Antibody binding to an archaeal molybdopterin synthase sulfur carrier subunit

A leucine projecting from a short helix is the most distinctive residue of this site on the molybdopterin synthase sulfur carrier subunit from Thermoproteaceae. Around it lie strands bearing hydrophobic side chains and loops dotted with aspartates. The binder is an antibody Fv, numbered sequentially along each chain. All structures and binding effects described here are computed predictions, and none has been measured.

Target sequence: MPRVKLAGVLVALAGGRDEVVLEGATVKEILSALSSISPKLYKRVVGEDGRPRADIYIAVNDVDIRLLSGLNTPVKKDDVVLLLAYIHPG

Starting design: VH: QVQLVQSGAEVKKPGSSVKVSCKASGGSFRNAVISWVRQAPGQGLEYLGYIAAYHGHTRYNQKFKGRVTITADKSTSTAYMELSSLRSEDTAVYYCARDKTGTEPGQGIVYWGQGTMVTVSS VL: DVVMTQSPLSLPVTLGQPASISCRSSQSLLDIFGGNALYWFQQRPGQSPRRLIYKASIRDSGVPDRFSGSGSGTDFTLKISRVEAEDVGVYYCMQDLEMPWTFGQGTKLEIK

The two are predicted to dock like this:
């Protein structure tokens, strides 16, 4: 199952975990599976319209999904998905 | 250190094809996005397209629709750009360029190959 | 396509004096994170381009602090506080918000 790395405020919403393992064959499916970790984590990443919130950066194997197939980007079992909530640098 | 080394200069006839190579070293190929940019003599820079090398995903400038093919060979860490149906206006220096490895958005291209001169003449 | 318009296209400057190059985009370059997808490159004679500035205002490592970038949205500026002989070349702005990624026409900086 793919590993999902969390960064920024998302770590706190996952109980301090910076990596989880989730089921999903696409980025969209991985995001849907976030609710199994925490409903708060899911709602912080996915907006009311079912799309990622504007301040969420998503990469597969360190490549921004906007340069790939977006939410339909395939995710394989040995891939790493990064979710980062953009925060203002101090 | 990220390095991009391109194949040597080429002289081609109109109507033929050219394939330029770009060997990448010094970084993870998994996160490589290799871009191709050209510069006609005395002119500005023109973007051709990119490949997310490990993923195989490509995007092209529609100006070159059907004439440009960008590929990558993961086993040799090499990207290729092929331009077909060559015309005299395709005479240019062709550059490969790579983004900076990282997890932050907006990093953009930063590392450039040395360029490959392609001359199209009859 | 996003059109990138540079001004001036030719910039003769006296050594030691400031220089300023304008770049205007046909649409906003703010991305979903509030960053500007705007870059500045220098191309010295006979060389490959070299990136100077990314995200409109962030100087790359090894770029002298006499170079600075500013602006947001559609209007951007590259400034050189004191021009040196090694600054001769062509300067390009570039956007990577929308494909195809596009460059300005270039500004040729010369010492007069």
């Amino acid at each position: 199952m793919p590993r999902v790395k969390l960064a920024g405020v998302l770590v706190a919403l996952a109980g301090g975990r910076d990596e989880v393992v989730l089921e999903g064959a696409t980025v969209k499916e991985i995001l849907s599976a976030l609710s199994s970790i925490s409903p708060k984590l899911y709602k912080r990443v996915v907006g009311e319209d079912g799309r990622p919130r504007a301040d969420i950066y998503i990469a597969v194997n360190d490549v921004d999904i906007r340069l790939l197939s977006g939410l339909n980007t395939p995710v394989k079992k040995d891939d790493v998905v990064l979710l980062l909530a953009y925060i203002h640098p101090g | 250190q990220v390095q991009l080394v391109q194949s040597g200069a080429e002289v081609k006839k109109p109507g033929s094809s050219v394939k330029v190579s770009c060997k990448a070293s010094g970084g993870s190929f998994r996160n490589a996005v290799i871009s191709w940019v050209r510069q006609a003599p005395g002119q500005g820079l023109e973007y051709l397209g990119y490949i997310a090398a490990y993923h195989g995903h490509t995007r092209y400038n529609q100006k070159f629709k059907g004439r440009v093919t960008i590929t990558a060979d993961k086993s040799t860490s090499t990207a290729y750009m092929e331009l077909s149906s060559l015309r005299s206006e395709d005479t240019a220096v062709y550059y490969c360029a790579r983004d900076k490895t990282g997890t932050e958005p907006g990093q953009g291209i930063v590392y450039w190959g040395q360029g490959t001169m392609v001359t199209v003449s009859s | 396509d996003v059109v990138m318009t540079q001004s001036p296209l030719s910039l003769p400057v006296t050594l030691g004096q400031p220089a300023s190059i304008s770049c205007r985009s046909s649409q906003s370059l703010l991305d979903i994170f509030g960053g500007n997808a705007l870059y500045w490159f220098q191309q010295r004679p006979g060389q490959s381009p070299r990136r100077l500035i990314y995200k409109a205002s962030i100087r790359d490592s090894g770029v002298p602090d006499r170079f600075s970038g500013s602006g947001s949205g559609t209007d951007f500026t590259l400034k050189i506080s004191r021009v040196e002989a090694e600054d001769v070349g062509v300067y390009y702005c570039m956007q990577d918000l929308e494909m195809p990624w596009t460059f300005g026409q270039g500004t040729k900086l010369e010492i007069k």

The starting design is the current lead at the outset, and the first variant makes the replacement H55I in it. Heavy-chain His55, in CDR-H2, hydrogen-bonds to the backbone of target Val60 and rests against target Val60, Val63 and Leu68. The variant comes out far behind in the prediction, with no reliable bound arrangement. Isoleucine suits greasy neighbours but cannot supply the hydrogen bond or the flat ring, so hydrophobicity alone is probably not enough.

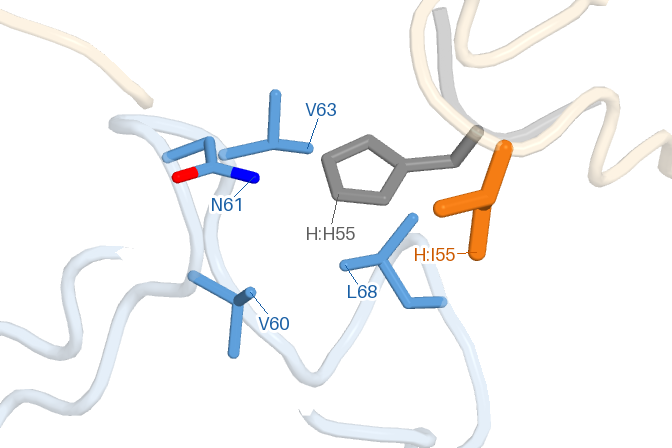
Heavy-chain H55I is laid onto the earlier pose, with the old side chain in gray, the new one in orange, and target Val60, Asn61, Val63 and Leu68 in blue. The close-ups each come from a single predicted structure, whose polar contacts are dashed; the description keeps to bonds found in a majority of the models.

Heavy-chain A52G removes a CDR-H2 methyl group that only grazes target Val63 and Leu68. This replacement is predicted to be very harmful, and the antibody can no longer be placed with confidence. So light a contact hardly explains the loss, though glycine may loosen the loop that presents heavy-chain His55.

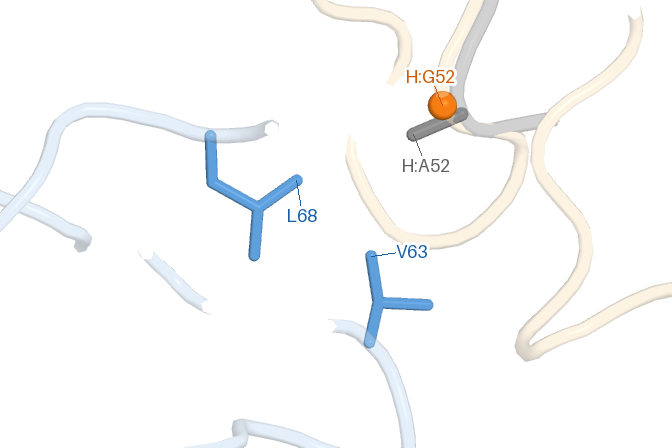
Heavy-chain A52G is overlaid on the earlier pose beside target Val63 and Leu68.

In CDR-H1, heavy-chain R30Y replaces an arginine that lies against target Asn61 and hydrogen-bonds to it. The variant greatly underperforms in silico and yields no trustworthy complex. A rigid, neutral ring is probably a poor substitute for a flexible positive side chain near the target's acidic loops.

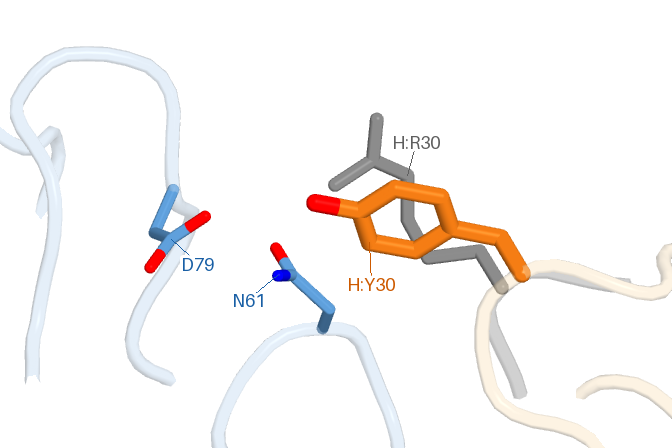
Heavy-chain R30Y is shown on the earlier pose with target Asn61 and Asp79.

Heavy-chain Y54F takes the hydroxyl off a CDR-H2 tyrosine that brushes target Asn61. The prediction puts it far behind the current lead, with its docking uncertain. The starting contacts do not account for this, although the hydroxyl may be valuable in the polar surroundings of target Asn61 and Asp79.

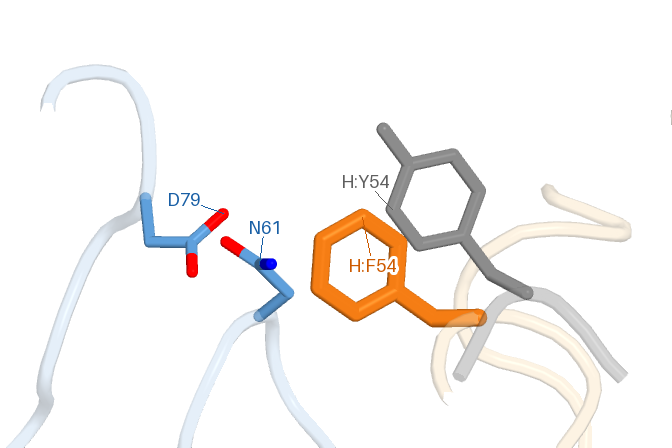
Heavy-chain Y54F is laid onto the earlier pose near target Asn61 and Asp79.

Light-chain W101L alters the CDR-L3 tryptophan that leans on target Leu67, the projecting helix residue. It is predicted to be strongly harmful, and no dependable binding mode emerges. Leucine keeps the hydrophobic character but probably lacks the reach and broad face of the indole ring.

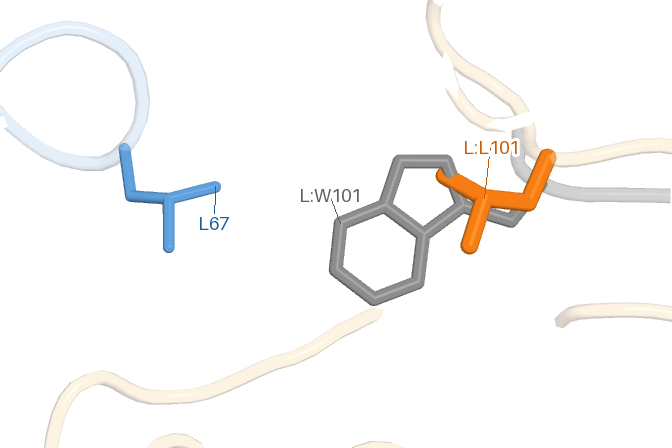
Light-chain W101L is shown with target Leu67.

In CDR-H3, heavy-chain P105K exchanges a proline that sits against target Tyr57 for lysine. This variant comes out far behind in the prediction and has no well-defined placement. Proline likely provides both a compact surface for the aromatic ring and a constraint on the loop, and lysine would give up both.

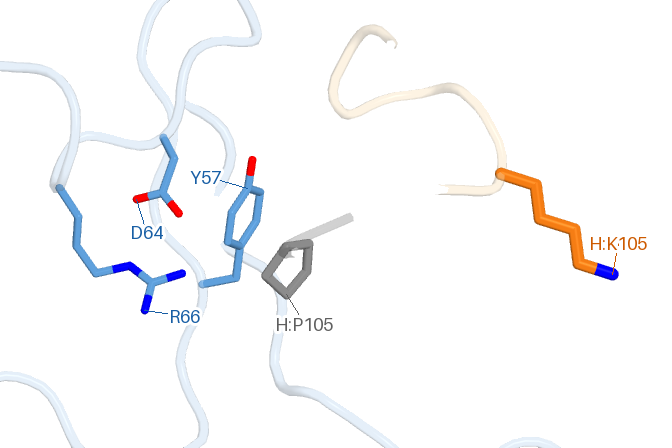
Heavy-chain P105K is overlaid on the earlier pose with target Tyr57, Asp64 and Arg66.

Heavy-chain Y50E changes a CDR-H2 tyrosine that presses on target Leu67 and hydrogen-bonds to its backbone. In silico it underperforms by a wide margin, leaving the bound geometry unresolved. Although target Arg66 is nearby, a carboxylate is probably ill suited to covering a leucine, and it cannot donate a hydrogen bond as tyrosine can.

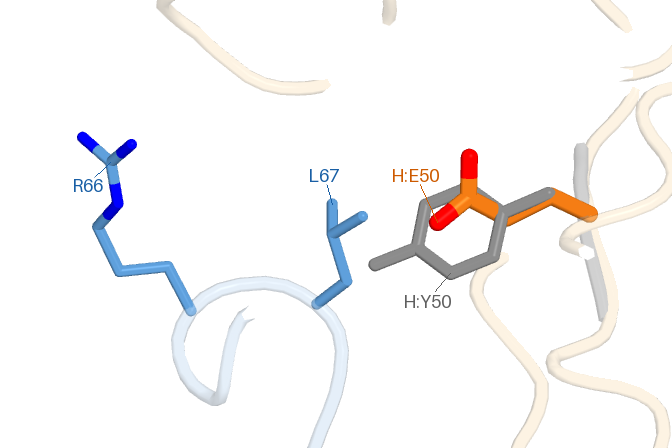
Heavy-chain Y50E is shown on the earlier pose beside target Arg66 and Leu67.

Heavy-chain N31Q lengthens a CDR-H1 side chain that rests on target Asp62, while keeping its amide. The replacement is predicted to be very harmful, with no convincing complex, and the starting design remains the current lead. The extra methylene may push the amide into a space too tight for it.

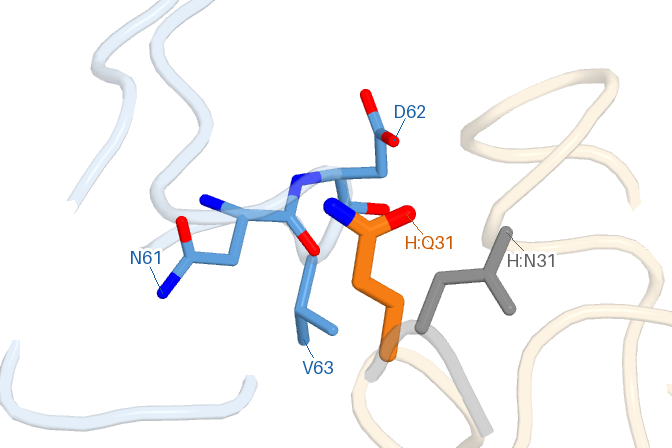
Heavy-chain N31Q is laid onto the earlier pose with target Asn61, Asp62 and Val63.

Heavy-chain N31S shortens the same side chain, trading the amide against target Asp62 for a hydroxyl. The variant comes out far ahead in the prediction and becomes the current lead. The serine only skims target Asn61, Asp62 and Val63, but contacts appear elsewhere. Heavy-chain Arg30 gains a salt bridge with target Asp79 and a hydrogen bond to the backbone of target Asp78, while heavy-chain Pro105 reaches target Tyr86. A smaller residue probably lets the surrounding loops seat better, which would also fit the glutamine result.

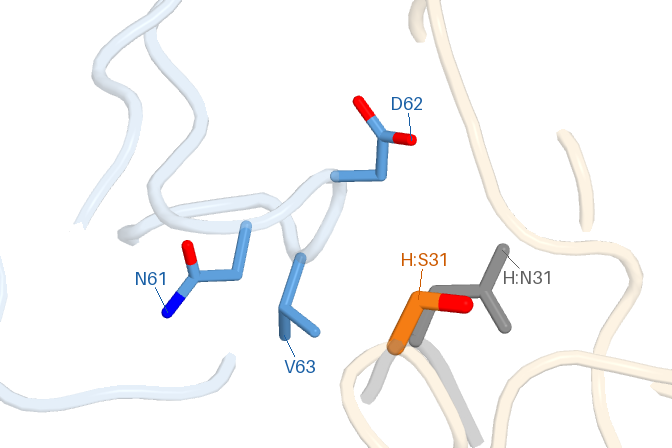
Heavy-chain N31S is shown with target Asn61, Asp62 and Val63.

Heavy-chain A53V/G102S/E104R is built on this new lead. Heavy-chain Ala53 has no persistent target contact, the backbone of heavy-chain Gly102 hydrogen-bonds to target Tyr57 and to the backbone of target Asp62, and heavy-chain Glu104 lightly touches target Tyr57 and Tyr86. The combination underperforms in silico and is dropped.

Neither the valine nor the serine holds a steady contact, and the arginine only brushes target Tyr86. Heavy-chain Arg30 loses its hold on target Asn61 and Asp78, although heavy-chain Tyr54 now engages target Asp79 and light-chain Ile32 meets target Ala54. Losing the glycine's backbone bonds is a plausible cause, but the replacements cannot be judged separately.

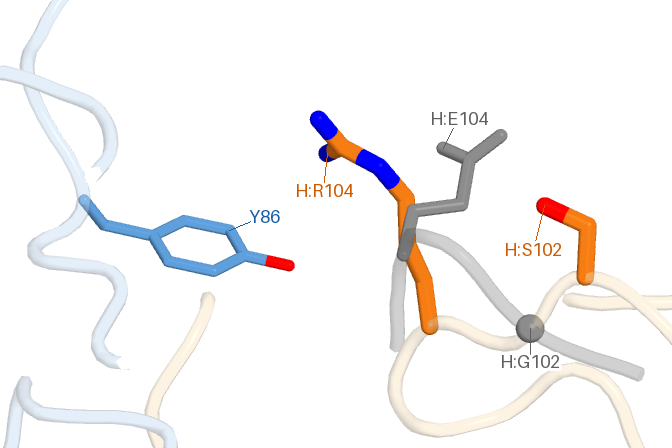
Heavy-chain G102S and E104R are shown near target Tyr86, with the earlier binder laid onto the new pose.

Another variant joins heavy-chain S31I/Y54I with light-chain G34R. Beforehand, the serine grazes target Asn61, Asp62 and Val63, the tyrosine grazes target Asn61 and Asp79, and the glycine's backbone hydrogen-bonds to target His88. Together the replacements are predicted to be very harmful.

The antibody shifts on the target. Heavy-chain Ile54 settles against target Asn61 and Val63, which heavy-chain Ile31 touches only faintly, and light-chain Arg34 brushes target Arg66 without keeping the glycine's bond. Heavy-chain Arg30 again lets go of target Asn61 and Asp78. Added bulk at heavy-chain position 31 and a missing hydroxyl at 54 both echo earlier losses, though any of the replacements could be responsible.

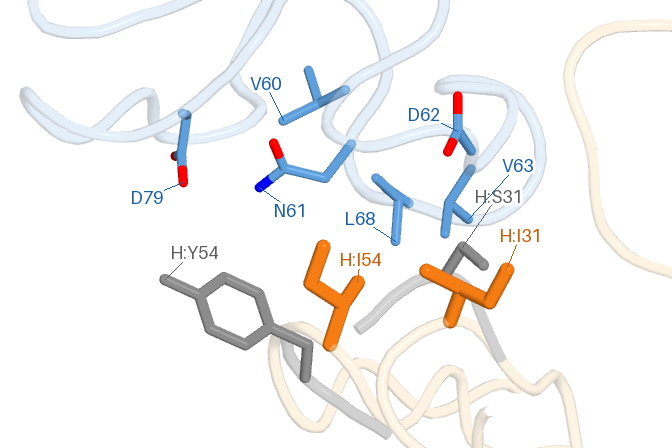
Heavy-chain S31I and Y54I are shown among target Val60, Asn61, Asp62, Val63, Leu68 and Asp79.

Heavy-chain Y50D returns to the tyrosine that covers target Leu67 and bonds to its backbone. It falls far behind the current lead in the prediction. The aspartate makes no lasting contact, and light-chain Trp101 also loses target Leu67. Heavy-chain Arg59 moves against that leucine and heavy-chain His57 bonds to target Ser69, evidently without compensating. Taken with the glutamate result, this suggests that the leucine needs an aromatic partner here and tolerates an acid poorly.

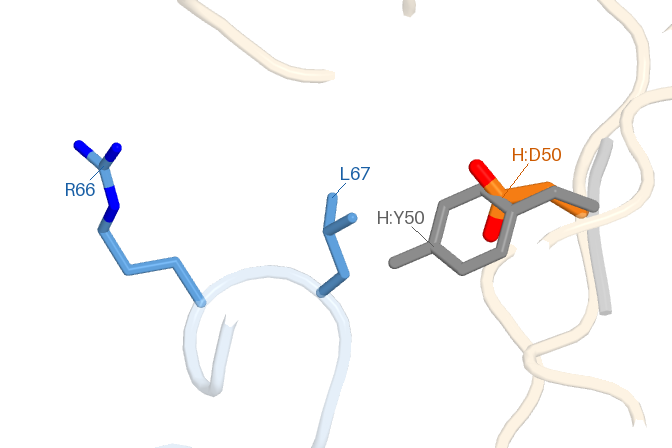
Heavy-chain Y50D is shown with target Arg66 and Leu67.

Heavy-chain H55A trims away the ring that bonds to the backbone of target Val60 and nestles among target Val60, Val63 and Leu68. The variant underperforms severely in silico and cannot be docked reliably. Since neither a small nor a large aliphatic residue substitutes, histidine's combination of shape and hydrogen bonding appears to matter.

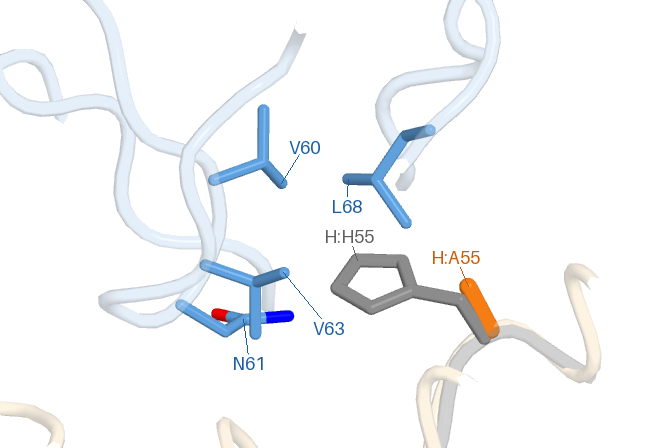
Heavy-chain H55A is overlaid on the earlier pose with target Val60, Asn61, Val63 and Leu68.

In CDR-L1, light-chain I32K replaces an isoleucine in glancing contact with target Ala54 and Arg66. This is predicted to be helpful, and the lysine joins heavy-chain Ser31 in the current lead. It makes only faint contact with target Ala54, Ile56 and Arg66, so the contacts do not explain the gain. A polar residue may simply suit this edge of the interface better than a hydrophobic one.

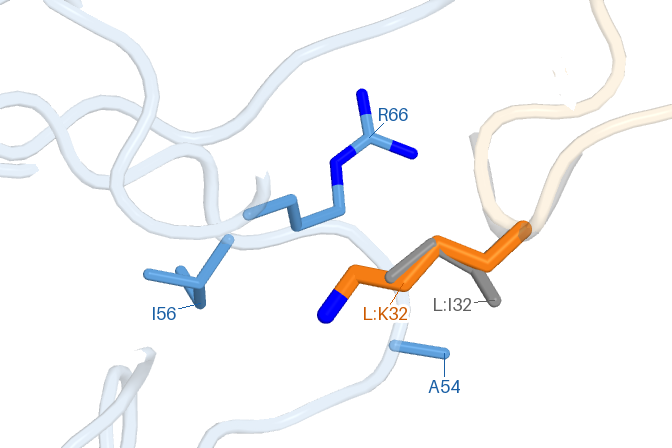
Light-chain I32K is shown with target Ala54, Ile56 and Arg66.

Heavy-chain H57V/D99L comes together with light-chain F33Y. Heavy-chain His57 lies against target Leu68 and bonds to its backbone, heavy-chain Asp99 has no steady target contact, and light-chain Phe33 sits among target Asp55, Ile56, Tyr57, Arg66 and Tyr86. The variant outperforms the current lead in silico and takes its place.

Light-chain Tyr33 keeps the ring's contacts apart from target Arg66, adds a hydrogen bond to the backbone of target Ile56, and pairs its own backbone with that of target His88. Heavy-chain Val57 still covers target Leu68, whose backbone now bonds to heavy-chain Arg59 instead, and heavy-chain Leu99 just reaches target Leu67. Hydrogen bonds also form between heavy-chain Tyr54 and target Asp79, and between heavy-chain Glu104 and target Tyr86. The added hydroxyl and a less polar surface facing the helix may both contribute, but no replacement can be credited alone.

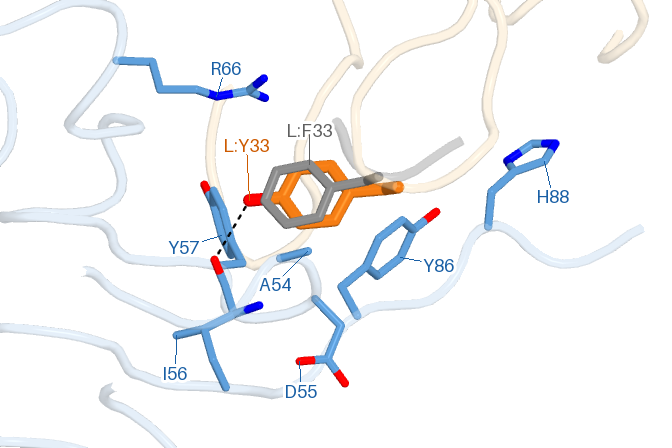
Light-chain F33Y is shown among target Ala54, Asp55, Ile56, Tyr57, Arg66, Tyr86 and His88.

Heavy-chain T101N changes a CDR-H3 threonine that skims target Asp62. The prediction has it about level with the current lead, so it is not carried forward. The asparagine lies more fully against target Asp62, while heavy-chain Glu104 loses its bond to target Tyr86, and these effects may cancel.

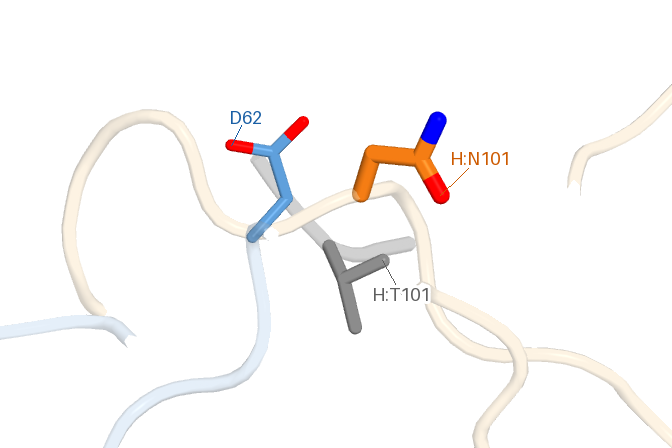
Heavy-chain T101N is shown with target Asp62.

Heavy-chain T103V swaps hydroxyl for methyl on a threonine that rests against target Leu82. It is predicted to be harmless but brings no clear gain, and the threonine stays. Valine keeps the same contact, which suggests that the branched shape matters more here than the hydroxyl.

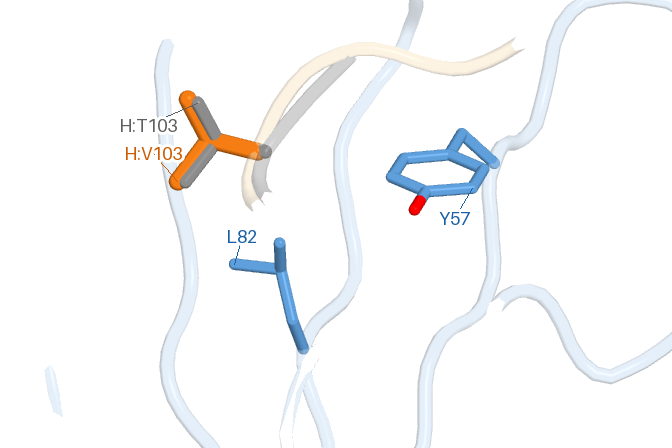
Heavy-chain T103V is shown with target Tyr57 and Leu82.

The best design overall carries heavy-chain N31S/H57V/D99L and light-chain I32K/F33Y. It comes out far ahead of the starting design in the prediction, and its interface is modelled with confidence.

Final design: VH: QVQLVQSGAEVKKPGSSVKVSCKASGGSFRSAVISWVRQAPGQGLEYLGYIAAYHGVTRYNQKFKGRVTITADKSTSTAYMELSSLRSEDTAVYYCARLKTGTEPGQGIVYWGQGTMVTVSS VL: DVVMTQSPLSLPVTLGQPASISCRSSQSLLDKYGGNALYWFQQRPGQSPRRLIYKASIRDSGVPDRFSGSGSGTDFTLKISRVEAEDVGVYYCMQDLEMPWTFGQGTKLEIK

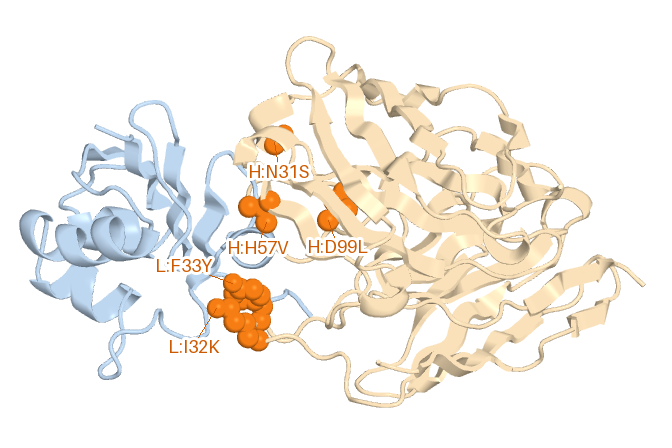
The whole final complex shows the target in pale blue and the binder in pale orange, with side chains that differ from the start as orange spheres.

At the target's helix, the predictions favor aromatic cover for Leu67, supplied by heavy-chain Tyr50 and light-chain Trp101. Beside it they favor heavy-chain His55, which fits against hydrophobic side chains while bonding to the backbone of target Val60. Facing the loops around target Asn61 and Asp79, the preferred heavy-chain residues are a long positive side chain at 30, a small one at 31 and a tyrosine with its hydroxyl at 54. Target Tyr57 and Tyr86 are met by the rings of heavy-chain Pro105 and light-chain Tyr33, with heavy-chain Gly102 adding backbone bonds nearby. Lysine is favored over isoleucine at light-chain position 32, while light-chain Tyr33 and heavy-chain Val57 and Leu99 are supported only as a set.

Heavy-chain positions 101 and 103 appear to accept side chains of similar size. In the heavy chain, the predictions argue against an acid at 50, glycine at 52, an aliphatic residue at 55, tyrosine at 30, extra bulk at 31 and lysine at 105, and in the light chain against leucine at 101. They also favor care with residues that scarcely touch the target, since removing just a methyl or a hydroxyl there can undo the modelled complex.